# Side-chain replacements in a minibinder against a Cytophagales DUF4924 domain-containing protein

Target: MNIAENKKRNNISEYIIHMYQTEDLIRVYNFNMDDVRQYVISHIPVEKEEKEELAKWYEMVMENMKEEGIEERGHLSYVQAYVQELSALSAALKTSDEEFKKIYNTAKPHIEESLKFAQGAVKGEVQVCLNGVYGLLLARMNGRDVPQELMEGINAFGSVLSYLSYKYKEARK

Starting minibinder: FSLFDEDGKFSEDGLFLLLFAFFFRDMSISSLKKALKKYGFSSDEDIREFFSRFSRIKWEEIR

A model of the two together, with the target as the first chain:
Amino acid sequence: MNIAENKKRNNISEYIIHMYQTEDLIRVYNFNMDDVRQYVISHIPVEKEEKEELAKWYEMVMENMKEEGIEERGHLSYVQAYVQELSALSAALKTSDEEFKKIYNTAKPHIEESLKFAQGAVKGEVQVCLNGVYGLLLARMNGRDVPQELMEGINAFGSVLSYLSYKYKEARK
Amino acid sequence: FSLFDEDGKFSEDGLFLLLFAFFFRDMSISSLKKALKKYGFSSDEDIREFFSRFSRIKWEEIR
């Protein structure tokens, strides 16, 4: 079982963000598998057999992206299907789960501000949360201090995704 | 929160505005690379490194 399948089982939001990172990584390496092997896979702290399995996985993701025509932007349809599942779950929990209502109400003004900024380019509240958290993680992994005025919103997005992932996993038991 | 610092250079806050636009305004990867280079943030190699750092960190350390 590869790293992505393990994340899917344990935390669906982490899987989605991992796939988003994988998509952008493939893009910045220009779909060049030799460069991905040399500059990405070689640095991952796993055994050589697992590195070869990872390389096959990257090749499969590259081909899927080419088939969907998302070389420059966008997300794989099989990843976005989970975003749609989380969005349906969010809609249901907003009317039925008192703890989620509290979490959502904290995030709501920040989600609305982000949707307004996006001017229709980002569709859906869960997508906003994913994009914000992925952006934060990317910045922090590169040693960048995130401005305080952004942190309140991104923390709220993280809480939404954490609660949704918890309920998503609970429903699958 | 400002696009430019007191010297008129593209600031760290400007980097986060650009990333925000990338994630929320349907910006292509090619457009992001051009903007980062135009404002002096990164070469193509630095941009590739910027995106590759997730793949090097054990996932349990990200939590």

All structures and binding effects described here were computed, and none was measured.

## I62→S

Binder I62, in a loop near the C-terminus, only grazed target L137. The serine mutant ranked about level with the starting design, which remained the baseline. S62 found no lasting partner, and contacts elsewhere were both gained and lost. The isoleucine probably contributed little.

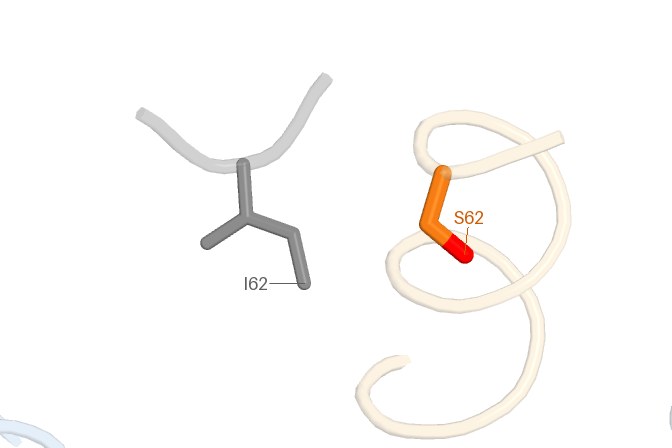
I62→S, with the old binder overlaid on the new pose and no target residue near enough to draw (in close-ups, old side chains are gray, new ones orange and target residues blue). Throughout, dashed lines are the polar contacts of just the one model drawn; the text follows the consensus of the predictions, so the two can differ.

## R53→E

R53, in the binder's third helix, lay against target M141 and hydrogen-bonded to N142. Reversing its charge was predicted to be neutral, and the baseline stood. The mutant could not be placed reliably, but the tie suggests that the arginine was dispensable.

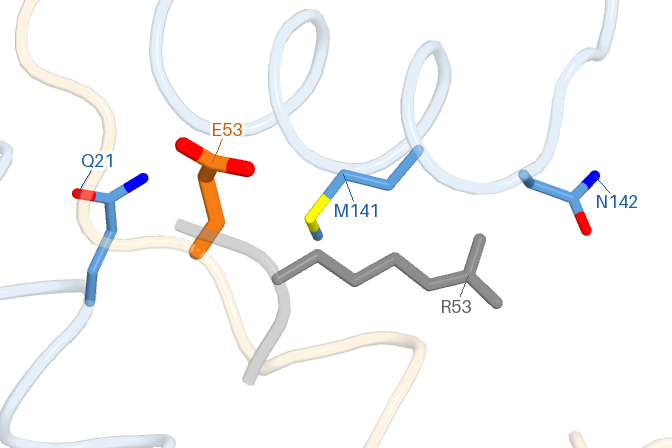
R53→E beside target Q21, M141 and N142.

## E12→K/S52→D

Binder loop residue E12 formed a salt bridge with target R144, while S52 in helix 3 brushed target L25 and Y29. The pair left predicted binding essentially unchanged and was not kept. Its pose was uncertain, so the effect of either new charge could not be traced.

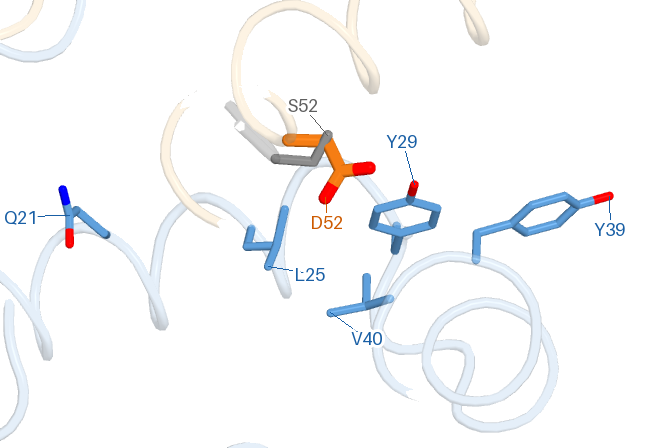
S52→D among target Q21, L25, Y29, Y39 and V40.

## F54→Y

F54, in binder helix 3, nestled among target Q21, Y134, L137, L138 and M141. The tyrosine mutant underperformed the baseline in silico and was dropped. No dependable pose emerged, but this largely nonpolar site may offer little to offset the cost of burying a hydroxyl.

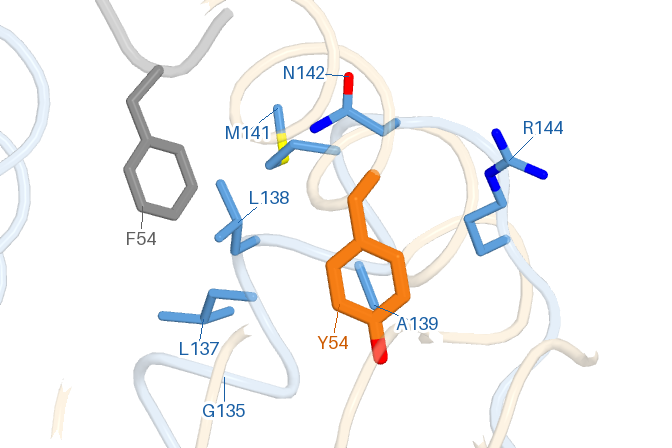
F54→Y overlaid on the earlier pose, near target L137, L138, M141 and N142.

## S30→K/F51→I

S30, in binder helix 2, hydrogen-bonded to target E72, and F51 in helix 3 touched target D24, V28 and L138. This mutant was expected to be a weaker binder and was set aside. Its placement was unresolved, and either the loss of the serine hydroxyl or that of the aromatic ring could have been responsible.

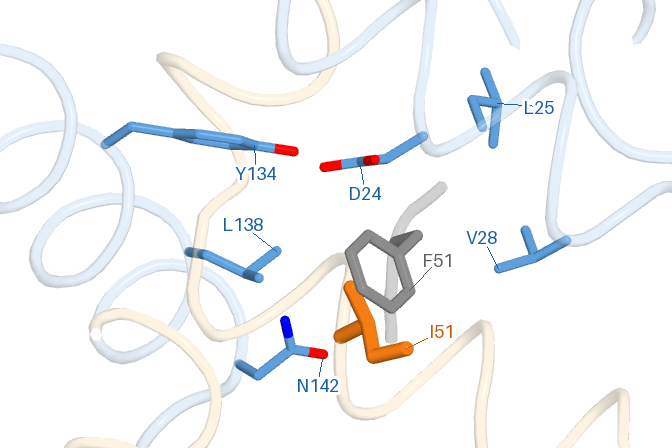
F51→I overlaid on the earlier pose, near target D24, V28 and L138.

## F22→Y

The ring of F22, in binder helix 1, rested against target D24. With tyrosine there, the design was predicted to bind more tightly and became the baseline. Y22 preserved the contact and added a hydrogen bond to D24. A hydroxyl suits a ring that lies beside a carboxylate, which probably explains the gain.

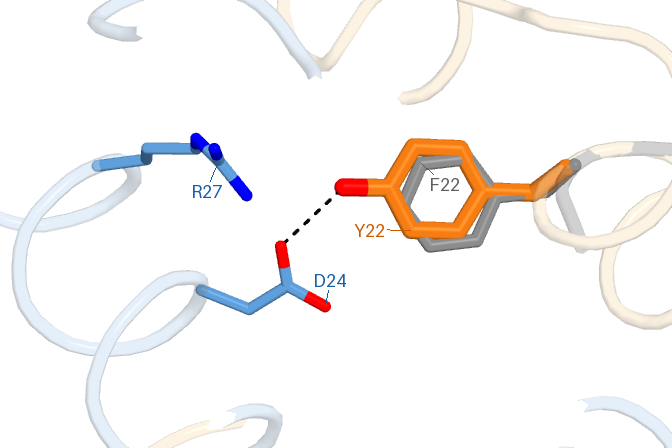
F22→Y beside target D24 and R27.

## F20→W/E60→K

F20 in binder helix 1 contacted target F117, and binder loop residue E60 sat near the like-charged target E14. The mutant ranked alongside the baseline and was not adopted. W20 reached target G132 and I154 as well as F117, while K60 had no stable partner. A broader contact and the removal of a possible repulsion thus brought no net benefit.

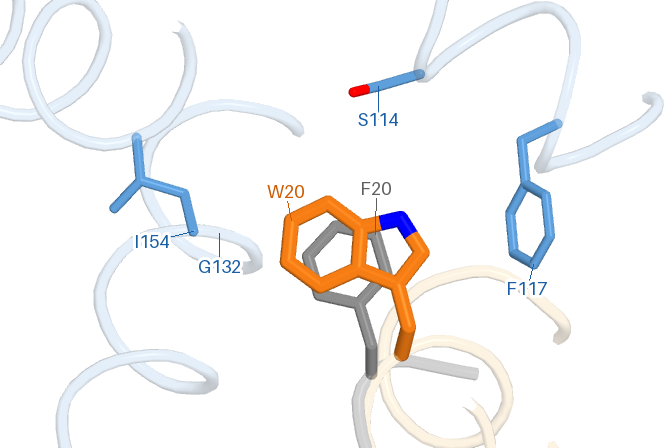
F20→W among target S114, F117, G132 and I154.

## R48→V

R48, in binder helix 3, leaned on target V28 and Y29. Valine was predicted to be deleterious, leaving the baseline in place. The pose was too uncertain to read, though a short side chain may fail to reach this patch, and β-branching is also unfavorable in helices.

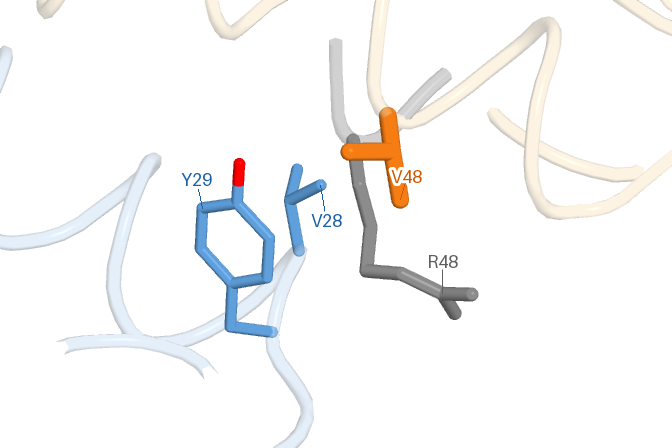
R48→V beside target V28 and Y29.

## F23→V

F23, in binder helix 1, touched target Y134, G135 and L138, and its backbone hydrogen-bonded to target N131. The valine mutant outperformed the baseline in silico by a wide margin and replaced it. V23 retained the hydrogen bond and fitted against N131, Y134 and G135. Binder L19 now met target A139, and binder F20 traded target F117 for G132 and G135. Removing the bulky ring may have let helix 1 settle against this glycine-bearing stretch of target helix.

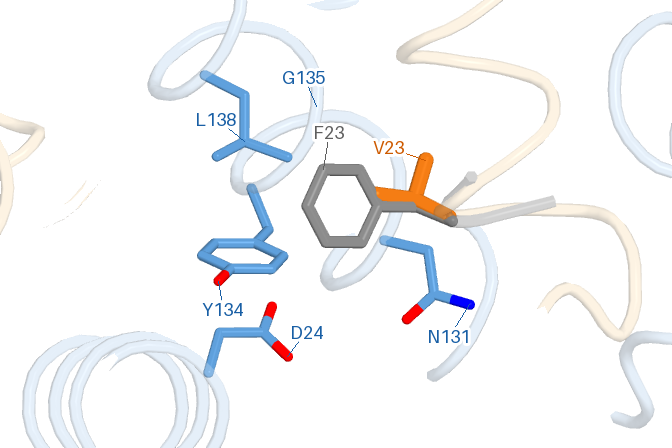
F23→V among target N131, Y134, G135 and L138.

## F16→L

F16, also in binder helix 1, contacted target A139, V146 and P147. Leucine was predicted to be beneficial and was carried forward. L16 lay against target P147 and L150, and binder D13 gained a salt bridge to target R144. The smaller hydrophobic side chain may have fitted this edge better while allowing the charges to pair.

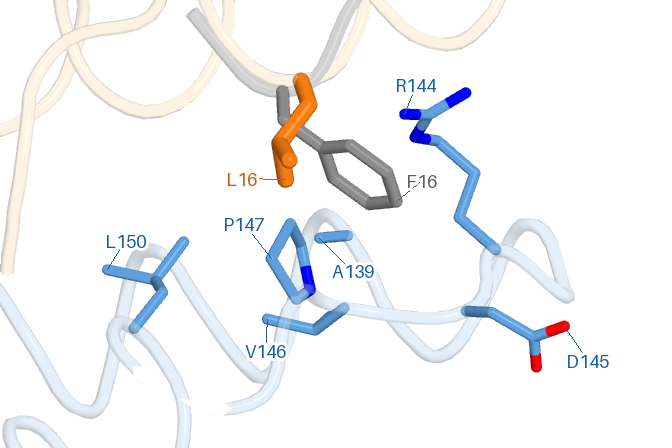
F16→L near target A139, R144, V146, P147 and L150.

## D26→S/F54→M

Binder loop residue D26 formed a salt bridge with target R73. Binder F54 touched target Q21, L137, L138 and M141, with a backbone hydrogen bond to Q21. The double mutant ranked about the same, so the baseline was retained. S26 held R73 through a backbone hydrogen bond instead, and M54 kept the ring's contacts and added target Y134. A long, nonpolar methionine could apparently fill the site, although opposing effects of the two replacements cannot be excluded.

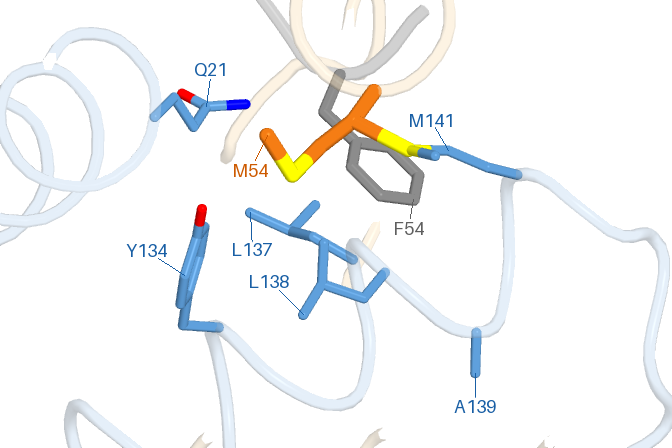
F54→M among target Q21, Y134, L137, L138 and M141.

## D44→E/R48→Y

In binder helix 3, D44 had no consistent partner and R48 still rested on target V28 and Y29. The mutant was expected to be a stronger binder and became the baseline. E44, one methylene longer, hydrogen-bonded to target N30. Y48 spread across target V28, Y29, D35 and Y39, hydrogen-bonding to N30 and, through its backbone, to Y29. Greater reach over this mixed polar and aromatic surface probably helped, but the credit cannot be divided between the replacements.

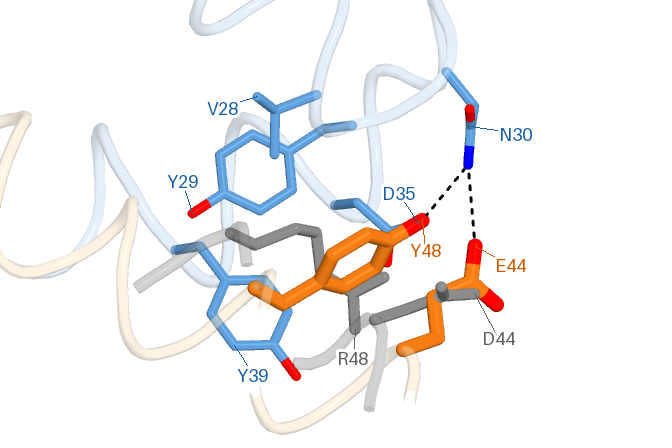
D44→E/R48→Y with target V28, Y29, N30, D35 and Y39.

## F54→V/I62→M

Binder F54 now contacted target Q21, L25, Y134, L137, L138 and M141, whereas binder I62 merely skimmed target N155. The mutant was predicted to bind far more weakly and was discarded. V54 kept only Q21, L138 and M141 and lost the backbone hydrogen bond to Q21, while M62 made no lasting contact. An underfilled site at 54 is the likelier cause, given the earlier tolerance of serine at 62, but valine was not tested alone.

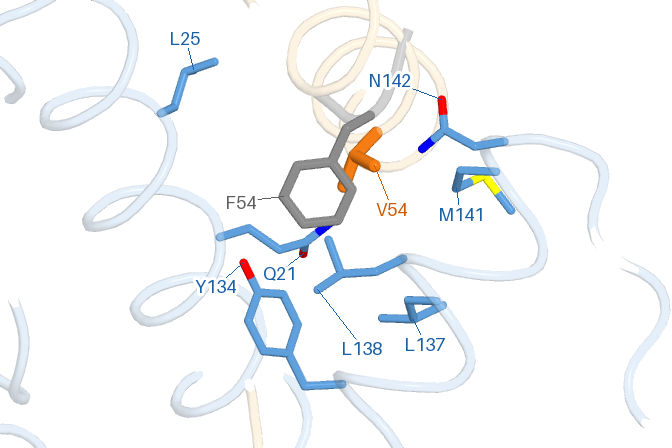
F54→V among target Q21, L25, Y134, L137, L138 and M141.

## I47→T

I47, in binder helix 3, made only a glancing contact with target V28. Threonine ranked far worse, and the baseline stood. T47 had no steady partner, the binder shifted, and links from binder D13 to target R144 and binder E45 to target Y39 disappeared. So slight an original contact hardly explains the loss; the isoleucine may have supported the binder's own core.

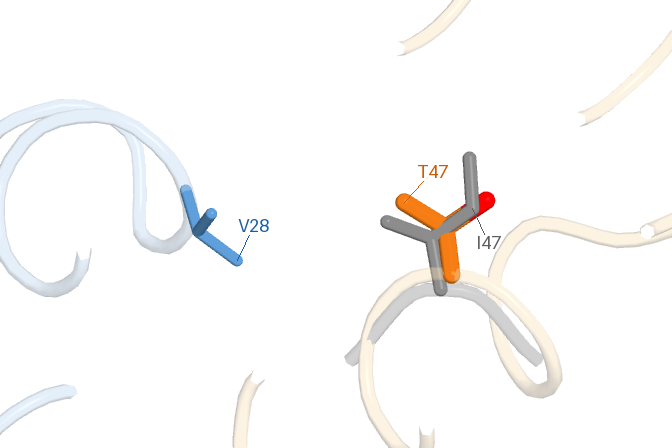
I47→T beside target V28.

## S28→H

S28, in the loop before binder helix 2, sat against target E72. Histidine was predicted to be strongly deleterious and was not kept. No trustworthy pose was obtained, but its ring may be too large for this close approach to the target loop.

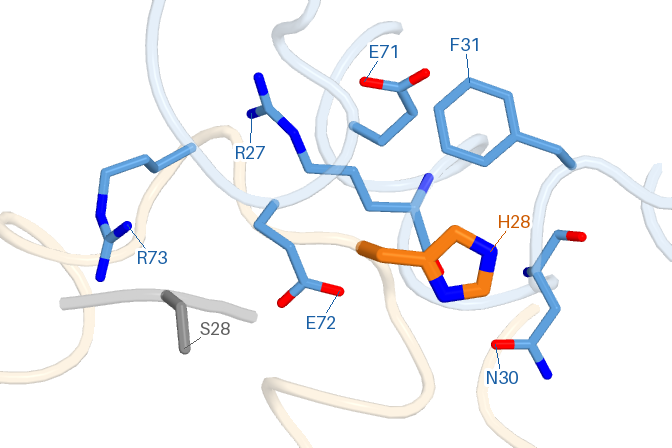
S28→H overlaid on the earlier pose, near target R27, E71, E72 and R73.

## D13→K/S28→K

This mutant altered two binder loop residues: D13, which paired with target R144, and S28, next to target E72. It underperformed the baseline severely in silico and was dropped. The pose moved, and neither lysine held on to the target. Repulsion from R144 and crowding at 28, as suspected for histidine, are both plausible, and their effects were not separated.

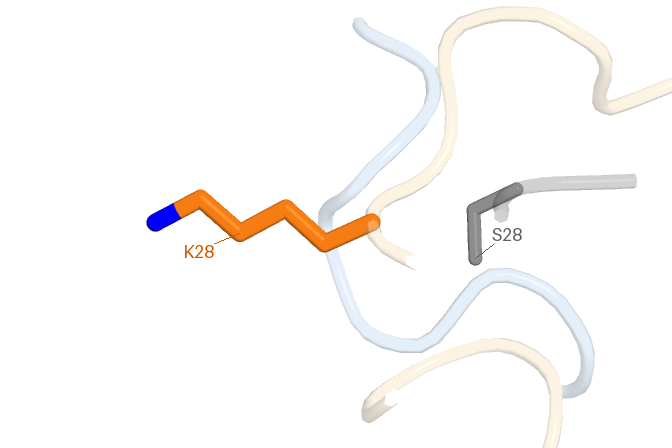
S28→K, with the old binder overlaid on the new pose and no target residue close enough to draw.

## K33→Q

K33, in binder helix 2, lay along target V28 and hydrogen-bonded to its backbone and to target N30. The glutamine mutant was expected to be a much weaker binder, so lysine stayed. Q33 kept none of these contacts, and the shifted binder also lost the backbone hydrogen bond from its D26 to target R73. Lysine's length and charged amine probably helped anchor the pose.

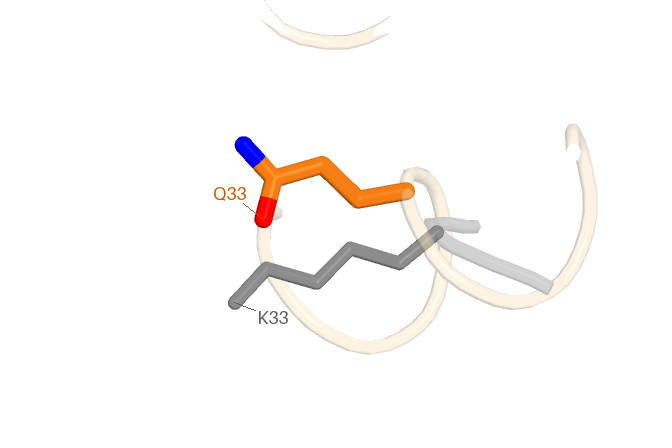
K33→Q, with the old binder overlaid on the new pose and no target residue within drawing range.

## F51→I

Binder F51, in helix 3, now bridged target V28 and M141. On its own in this baseline, isoleucine ranked far worse and was rejected. I51 reached only V28, and hydrogen bonds from binder E44 and E45 to target N30 and Y39 were lost. The ring's span probably held helix 3 in position, which would also fit the earlier result for S30→K/F51→I.

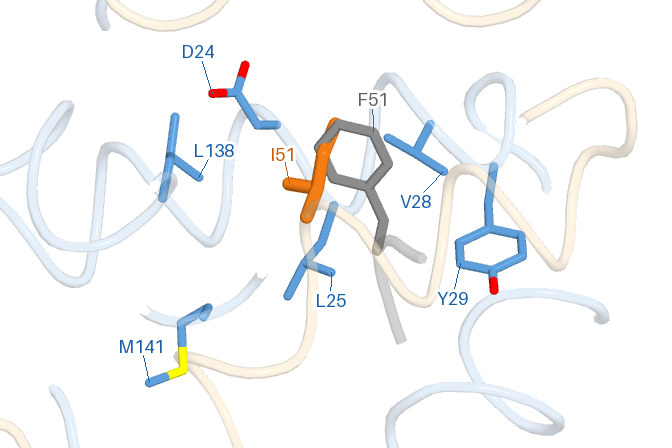
F51→I among target D24, V28, L138 and M141.

## The resulting design

The best design overall carried F16→L/F22→Y/F23→V/D44→E/R48→Y. It ranked far better than the starting minibinder, and its interface was modelled with confidence.

Final sequence: FSLFDEDGKFSEDGLLLLLFAYVFRDMSISSLKKALKKYGFSSEEDIYEFFSRFSRIKWEEIR

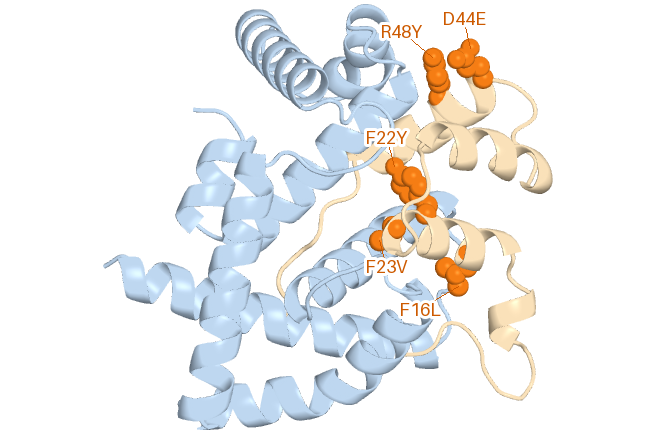
The final complex, with the target pale blue, the binder pale orange and side chains that differ from the start as orange spheres.

## What the target asks of a binder

Along binder helix 1, the predictions favor carefully sized hydrophobic residues: valine at 23 against target N131 and Y134, and leucine at 16 by target P147, both in preference to phenylalanine. Tyrosine at 22 supplies a hydrogen bond to target D24. Binder F20 and F24 cover the region around target F117, although F24 was never varied.

Along helix 3, they favor larger side chains. Phenylalanine at 51 spans target V28 and M141, and position 54 suits phenylalanine, or possibly methionine, against target Y134, L137, L138 and M141. Y48 and E44, favored as a pair, engage the surface around target Y29 and N30.

Around these helices, the predictions support keeping binder K33 for target V28 and N30, the small S28 beside target E72, the hydrophobic I47 and, less certainly, D13 opposite target R144. They argue against short, branched side chains at 48, 51 and probably 54, a hydroxyl on the ring at 54, and bulk at 28. Position 62, and position 53 in the starting design, appeared tolerant of change.